The target is the UspA domain-containing protein from Prochlorothrix hollandica.

Target sequence: MTTQPIASTQTETIPEPLLQPLTVRKILVALDQSPAAPKVFNQALSLATAYQSKLKILSCIANNSPTVAMAPGDFLGAEIYGVDTGTAVAIAEQQMHKSLEDLQLWLQQYAEVATRKGIPTEFDYFCGEPGPSICAAAQEWGSDMVVVGRRGRKGLSEILLGSVSNYVLHHAPCSVLTVQGQS

Starting minibinder: MRLYPRMSIEEARERARRRARFLPPGSAHFTSFIDEDGTRLFAISIKYPDGRVRVSFFDEDGNLLESFEYEA

Backbone model:
């Protein structure tokens, strides 16, 4: 006898309550300081406008500068050699705050555009691995959608899908939209 | 129209604690908010590779107002 999973003729119709338009209330967009950023942002802004969503703008930079030892979580000289650890940490944190002012002003410009268009908007930034940081932010904020740029590189597999967007697609707690950015 | 979320420092602490659970080791999170007095503050959360988290609040001049640590 046919015992096939779908030999039943009673269940081929999808119930109408399951077929409803998506609701997207919280959109997180990840930007870097590349030429693609305006295009990625504009896509997220268009979606936030269409869905009347809240927008969170996130900038993540890889922790790969020559000053990795002075990254936010690793103040090598200050924490290792400090006699007064509390004071050394406070000084290092103040230096970090000062060095990131330009990034914050840059993010603020995007947030101002969205706010002027009536979109409730927040912005934050992270220093660290971009993929994990984007996914963590999406989880923490309860995002319904993450918008990231598809970073292409000349040559090989990088033309298909960047490492950040690939990570986000595999680990994000919600729907992901990748925006094709041309340099 | 507001550019920064308005919240009390206690609310900012609670949001920082929630972020700490999700913040990847070796990363930092930076944000700004407006406190109840209308003052713009900066919040920096640093998660060390060992999982400890340090949260610090600064004013616009860069003065440290308070800081605290959590274990991951």
């Amino acid at each position: 006898m046919t015992t096939q999973p779908i030999a039943s003729t009673q269940t081929e119709t999808i119930p109408e309550p399951l077929l409803q338009p998506l609701t997207v209330r919280k959109i997180l967009v990840a930007l870097d300081q590349s030429p693609a950023a305006p295009k990625v942002f504009n896509q997220a802004l268009s979606l936030a406008t269409a869905y009347q969503s809240k927008l969170k703008i996130l900038s993540c930079i890889a922790n790969n500068s020559p000053t990795v030892a002075m990254a936010p979580g690793d103040f090598l000289g200050a924490e290792i050699y400090g006699v007064d650890t509390g004071t050394a940490v406070a000084i290092a944190e103040q230096q970090m705050h000062k060095s990131l002012e330009d990034l914050q002003l840059w993010l603020q410009q995007y947030a101002e555009v969205a706010t002027r268009k009536g979109i409730p908007t927040e912005f934050d930034y992270f220093c660290g691995e971009p993929g994990p940081s984007i996914c963590a932010a999406a989880q923490e904020w309860g995002s319904d959608m993450v918008v990231v740029g598809r970073r292409g590189r000349k040559g090989l597999s990088e033309i298909l899908l960047g490492s950040v967007s690939n990570y986000v697609l595999h680990h994000a707690p919600c729907s992901v939209l990748t925006v094709q950015g041309q340099s | 129209m507001r550019l920064y979320p308005r919240m009390s420092i206690e609310e900012a602490r609670e949001r920082a604690r929630r972020r700490a659970r999700f913040l990847p080791p070796g990363s930092a999170h930076f944000t700004s908010f407006i406190d109840e007095d209308g003052t713009r503050l900066f919040a920096i959360s640093i998660k060390y590779p060992d999982g400890r988290v340090r949260v610090s609040f600064f004013d616009e001049d860069g003065n440290l107002l308070e800081s605290f640590e959590y274990e991951a």

All structures and binding outcomes here are computed predictions, not laboratory measurements.

## Trial 1: positions 28, 31 and 62

With Ala28→Lys + Thr31→Ser + Gly62→Asp, the binder is predicted to end up binding better. Lys28, in the binder's first strand, keeps the backbone pairing with target Cys127, and adds packing against target Met96 and Cys127 and a hydrogen bond to the backbone of target Val68. Further along the strand, Ser31 gives up threonine's hydrogen bond to target Asp124. Loop residue Asp62 retains the backbone hydrogen bond to target Gln94, while also packing against the target's Gln94 and Lys98 and hydrogen bonding to its His97.

The gains at 28 and 62 plausibly outweigh the loss at 31, though this trial cannot divide the credit. All three mutations enter the current lead.

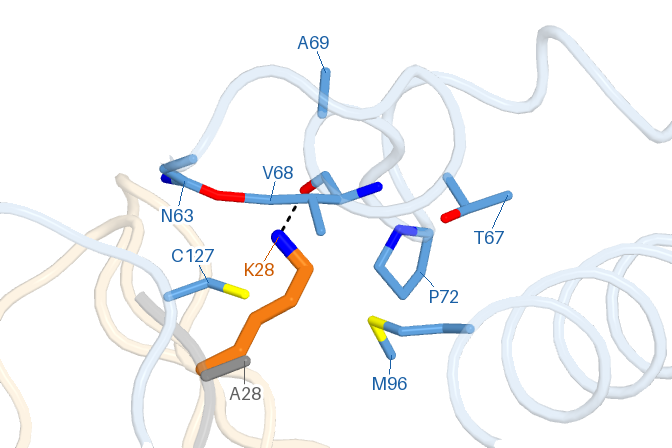
Ala28→Lys near target Val68, Met96 and Cys127, with the old side chain gray, the new one orange and target residues blue. These views use one predicted model apiece and draw its polar contacts as dashes; some don't hold up in repeat predictions, and the text doesn't count them.

## Trial 2: position 62

With Asp62→Gly installed, the binder is expected to prove inferior. The backbone hydrogen bond to target Gln94 survives, but the bond to target His97 and the packing on target Gln94 and Lys98 disappear. This reversion isolates the aspartate, whose carboxylate probably suits a stretch of helix offering a hydrogen-bond donor and a positive charge. Asp62 stays.

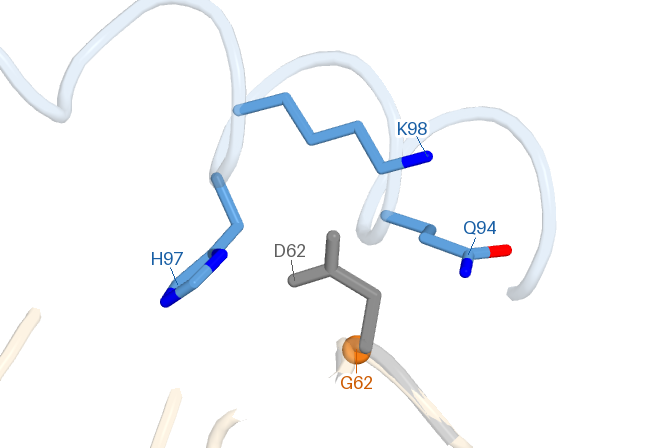
Asp62→Gly beside target Gln94, His97 and Lys98.

## Trial 3: position 54

As a result of Arg54→Asn, predicted affinity is lost. Arg54, in the binder's third strand, lies against target Val89 and forms a salt bridge with target Glu93. Asparagine still meets the valine but is short and neutral, so the missing ion pair is the likely cost. The current lead keeps Arg54.

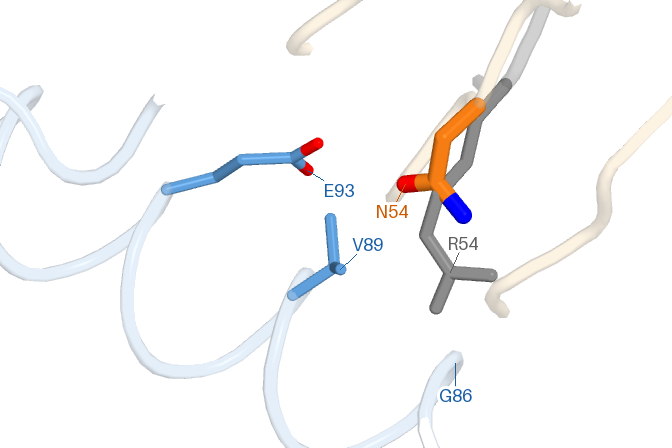
Arg54→Asn with target Gly86, Val89 and Glu93.

## Trial 4: positions 19, 23 and 52

After Arg19→Thr + Leu23→Tyr + Arg52→Met, the modelled binder likely binds more loosely. In the binder's helix, Arg19 rests against target Glu140, which threonine only grazes. Tyr23, in the following loop, keeps leucine's contact with target Phe126 and adds target Ala136. Position 52, in the third strand, has no lasting contact either way.

Elsewhere, binder Arg15 gains a salt bridge with target Glu140, while binder Asp62 leaves target Lys98 and sits near the like-charged target Glu101. Removing two arginines opposite an acidic surface may hurt, but no single mutation can be blamed. None is kept.

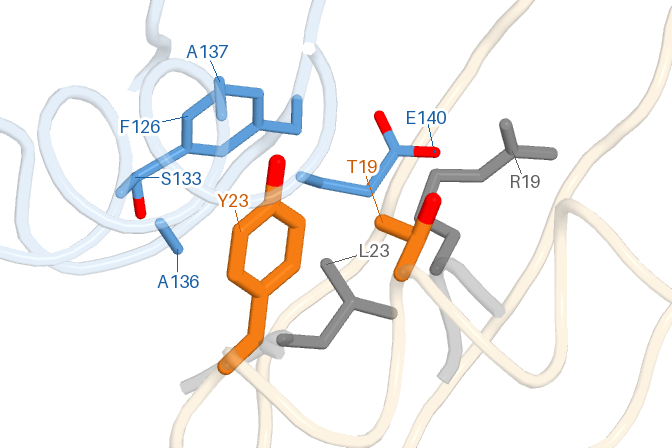
Leu23→Tyr and Arg19→Thr with target Phe126, Ala136 and Glu140.

## Trial 5: position 28

Bearing Lys28→Asp, the binder is predicted to bind the target far less strongly. No reliable bound arrangement emerges, so there are no new contacts to inspect. Lysine can lay its long chain across target Met96 and Cys127 and donate a hydrogen bond to the backbone of target Val68. Aspartate lacks both the reach and the donor, and it is a poor strand former, any of which could unsettle the pairing. Lys28 remains.

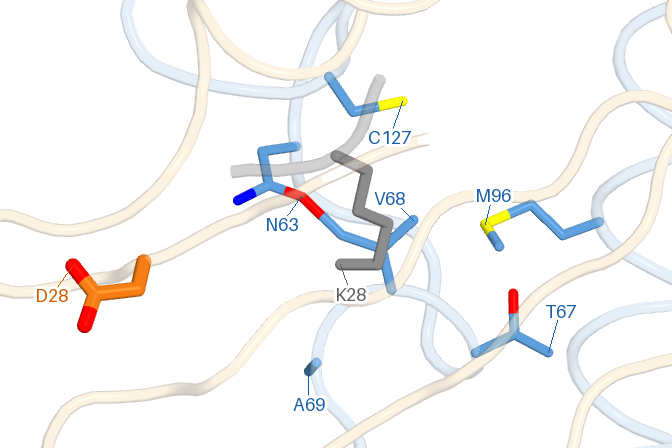
Lys28→Asp laid onto the earlier design's pose, near target Val68, Met96 and Cys127.

## Trial 6: position 42

As for Phe42→His, the binder ends up binding better in the prediction. Both rings pack against target His97 from the binder's second strand, so the contacts do not explain the gain. A smaller, more polar ring may simply be a better neighbour for a histidine. His42 joins the current lead.

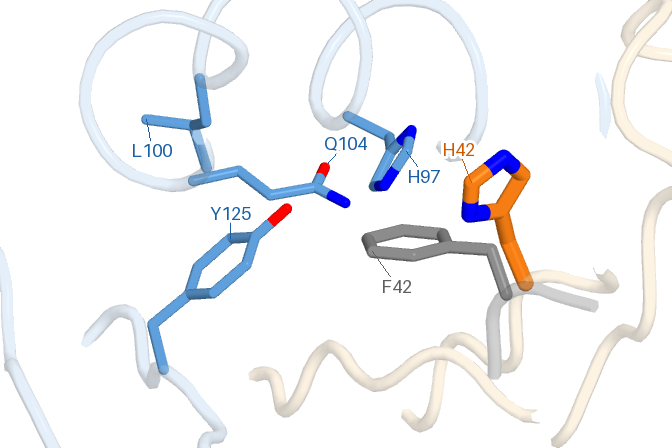
Phe42→His with target His97, Leu100, Gln104 and Tyr125.

## Trial 7: position 31

With Ser31→Phe installed, the binder is expected to prove far inferior. Like serine, phenylalanine makes only marginal contact with target Asp124, and the changes appear elsewhere. Binder Arg19 pairs with that aspartate and comes close to the like-charged target Lys56, binder Leu3 picks up target Ala111, and binder Arg54 loses a hydrogen bond to the backbone of target Gly86.

These shifts suggest that a bulky ring disturbs how the binder sits, although they do not clearly account for so large a drop. Ser31 stays.

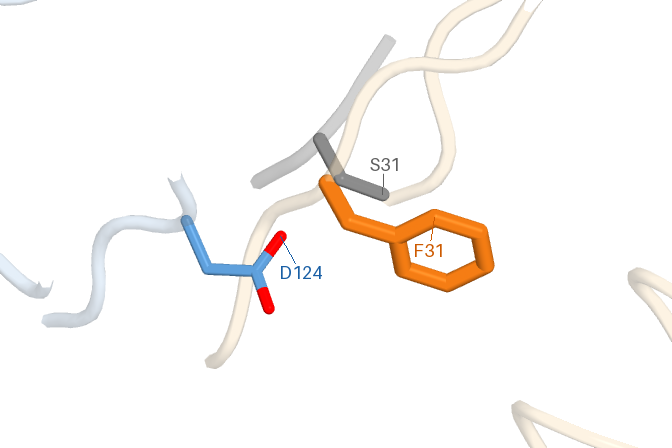
Ser31→Phe beside target Asp124.

## Trial 8: position 30

As a result of Phe30→Ala, much of the predicted affinity is lost. The variant has no dependable placement on the target. Phe30 pairs its backbone with target Tyr125 and sets its ring among the target's Met96, His97, Leu100, Tyr125 and Cys127, where a helix meets a strand. Alanine could still make the backbone bond, so filling this largely hydrophobic site appears to be what matters. Phe30 is retained.

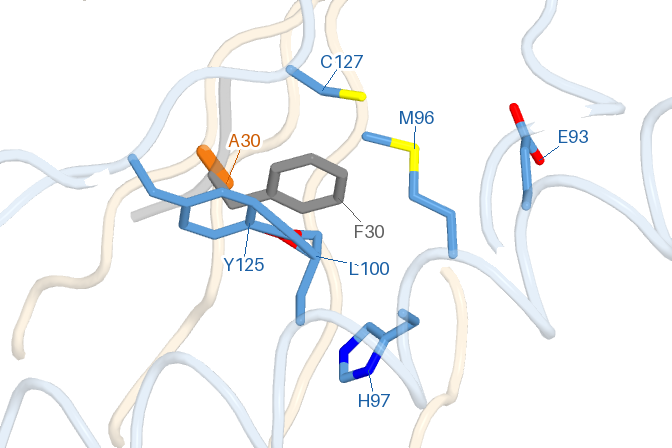
Phe30→Ala among target Met96, His97, Leu100, Tyr125 and Cys127.

## Trial 9: position 29

After His29→Tyr, the binder likely binds tighter, according to the computation. Tyrosine keeps this first-strand position's hydrogen bond to target Asp124 and its packing on target Asp124 and Phe126, and extends to target Leu58 and Ala137. The larger ring seems to cover more nonpolar surface without giving up the polar interaction.

Binder Arg18 and Arg19 also gain salt bridges to target Glu140, though Arg19 approaches target Lys56. Binder Tyr4 loses its hydrogen bond to target Gln108, and binder Pro24 and Phe30 shed some packing. Tyr29 is carried forward.

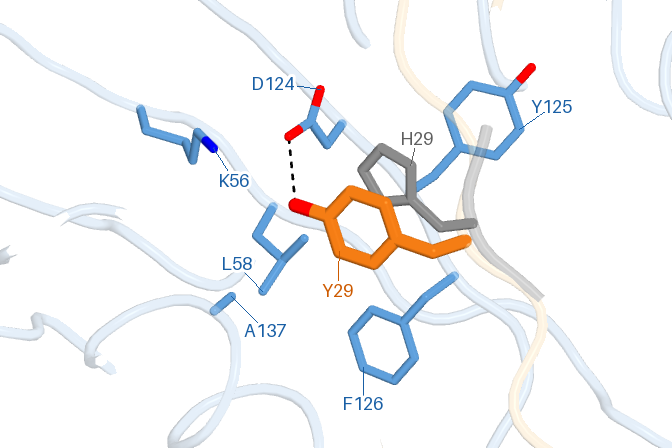
His29→Tyr with target Leu58, Asp124, Phe126 and Ala137.

## Trial 10: positions 3, 28 and 46

Bearing Leu3→Glu + Lys28→Glu + Ile46→Leu, the binder is predicted to bind far less strongly. The complex cannot be modelled with confidence. In the current lead, loop residue Leu3 touches target Gln108 and Glu112, Lys28 lies against target Val68, Ala71 and Met96, and second-strand Ile46 meets target Pro72 and Glu93.

Glu3 would bring a negative charge up to target Glu112, and Glu28 echoes the aspartate of trial 5. An acid at 28 is therefore a suspect, but the three effects cannot be separated. All are discarded.

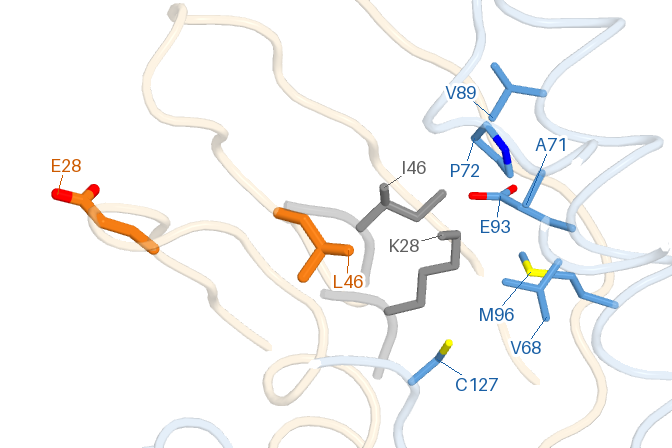
Lys28→Glu and Ile46→Leu laid onto the earlier design's pose, with target Val68, Pro72, Glu93 and Met96.

## Trial 11: position 27

With Ser27→Thr, the binder is computed to end up binding better. At the start of the first strand, serine only brushes target Cys127, Gly128 and Ser133, whereas threonine packs against target Phe126. The added methyl group probably provides that contact, and a β-branched side chain may also steady the strand. Thr27 enters the current lead.

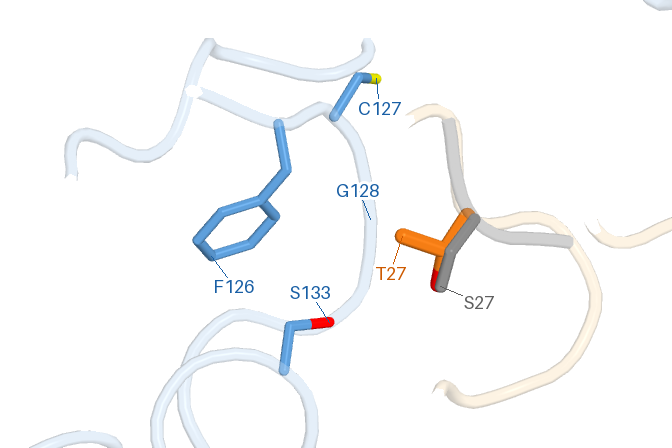
Ser27→Thr with target Phe126, Cys127, Gly128 and Ser133.

## Trial 12: position 3

With Leu3→Ile installed, the binder is expected to prove roughly equivalent. Isoleucine keeps the contacts with target Gln108 and Glu112 and adds target Ala111 and Phe123. Touching more residues brings no clear benefit here, perhaps because the two isomers bury a similar amount of surface. The current lead keeps Leu3.

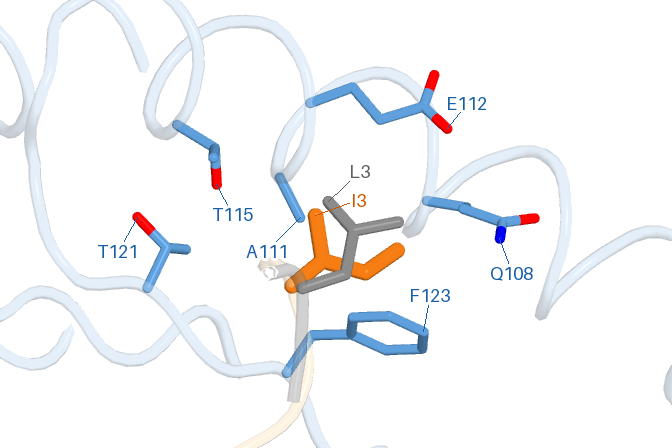
Leu3→Ile with target Gln108, Ala111, Glu112 and Phe123.

## Trial 13: positions 15, 24 and 54

As a result of Arg15→Lys + Pro24→Gly + Arg54→Asn, predicted affinity falls. In the helix, Lys15 keeps a salt bridge to target Glu140 and escapes the nearby target Lys56, but loses arginine's bridge to target Glu122. Gly24 gives up the loop's packing on target Pro132 and Ser133. Asn54 loses the bridge to target Glu93 and hardly reaches target Val89.

Arg54→Asn is already unfavourable alone in trial 3, so the cost of the other two mutations remains uncertain. None is adopted.

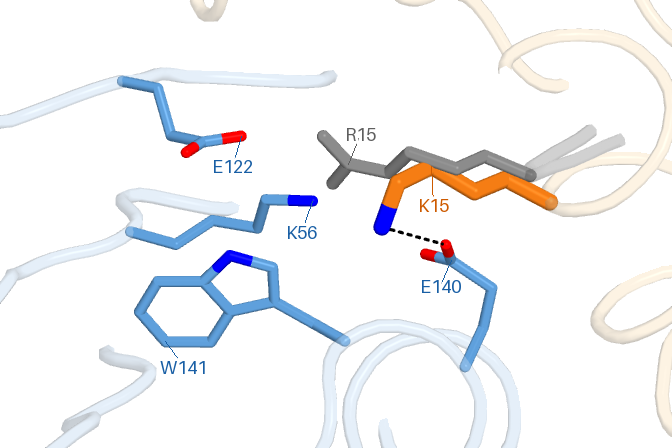
Arg15→Lys with target Lys56, Glu122 and Glu140.

## Trial 14: position 28

After Lys28→Pro, the modelled binder likely binds more loosely. Proline preserves a backbone hydrogen bond with target Cys127 and packs on target Met96 and Cys127, but cannot make lysine's bonds to the backbone of target Val68 and Met70. Their loss is a plausible cause. The penalty is milder than with aspartate, suggesting that the site tolerates a neutral residue better than an acid. Lys28 stays.

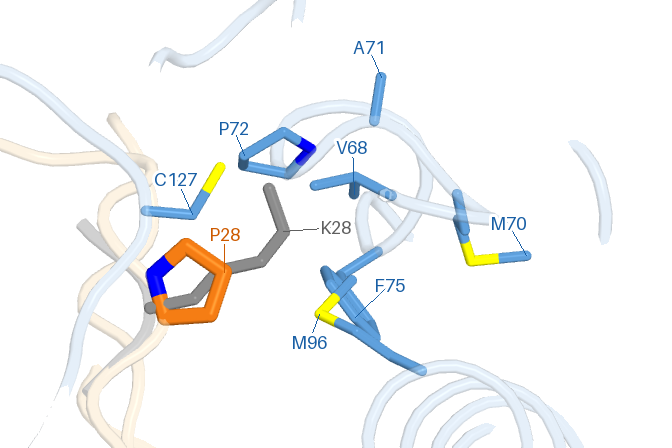
Lys28→Pro with target Val68, Met70, Met96 and Cys127.

## Trial 15: positions 3, 49 and 50

Bearing Leu3→Ile + Pro49→Lys + Asp50→Ser, the binder is predicted to bind the target more strongly. Ile3 again adds target Ala111 and Phe123 to its contacts. Loop positions 49 and 50, previously without a stable contact, now just reach target Asp74.

Since Leu3→Ile alone changes little, the gain probably involves the loop pair or the combination. Adding a positive charge and removing a negative one near an aspartate makes electrostatic sense, but such faint contacts cannot confirm it. All three mutations are kept.

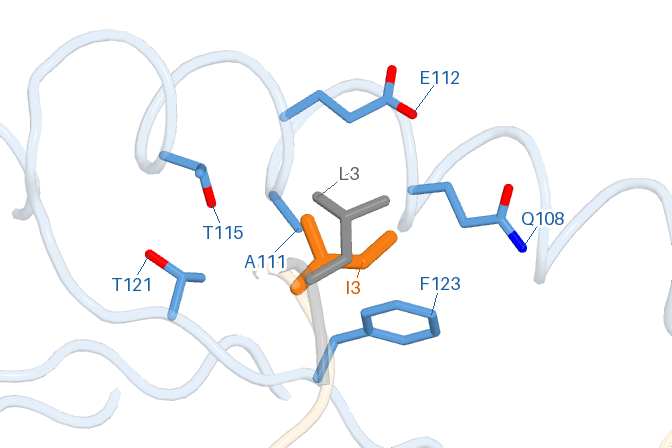
Leu3→Ile with target Gln108, Ala111, Glu112 and Phe123.

## The resulting design

The best design overall comes from trial 15: MRIYPRMSIEEARERARRRARFLPPGTKYFSSFIDEDGTRLHAISIKYKSGRVRVSFFDEDDNLLESFEYEA

It carries Leu3→Ile + Ser27→Thr + Ala28→Lys + His29→Tyr + Thr31→Ser + Phe42→His + Pro49→Lys + Asp50→Ser + Gly62→Asp. It is predicted to bind far better than the starting minibinder, with a confidently modelled interface.

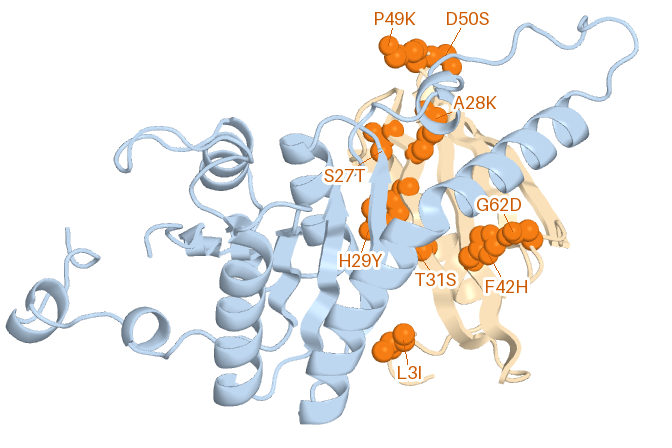
The final complex, with the target pale blue, the binder pale orange and side chains that differ from the start as orange spheres.

## What the target wants

The predictions favor a binder strand paired with target Tyr125 and Cys127, with positions 27 to 30 carrying the core of the interface. They favor threonine at 27 against target Phe126, a long hydrogen-bond donor such as lysine at 28, and tyrosine at 29 spanning target Asp124 and the nonpolar surface beside it. Phenylalanine at 30 fills the site between target Met96, Leu100 and Tyr125.

Around that core, they favor polar and charged partners. Binder Arg54 pairs with target Glu93, while binder His42 and Asp62 both hydrogen bond to target His97 in the final model. The binder's helix arginines at 15, 18 and 19 meet target Glu140, and a less acidic loop at 49 and 50 may suit target Asp74, though none of these positions is tested alone. Leucine and isoleucine serve about equally at binder position 3.

The predictions argue most strongly against an acid at binder position 28, shrinking Phe30 and placing a bulky ring at 31. They also disfavor proline at 28 and removing the charged side chains at 54 or 62.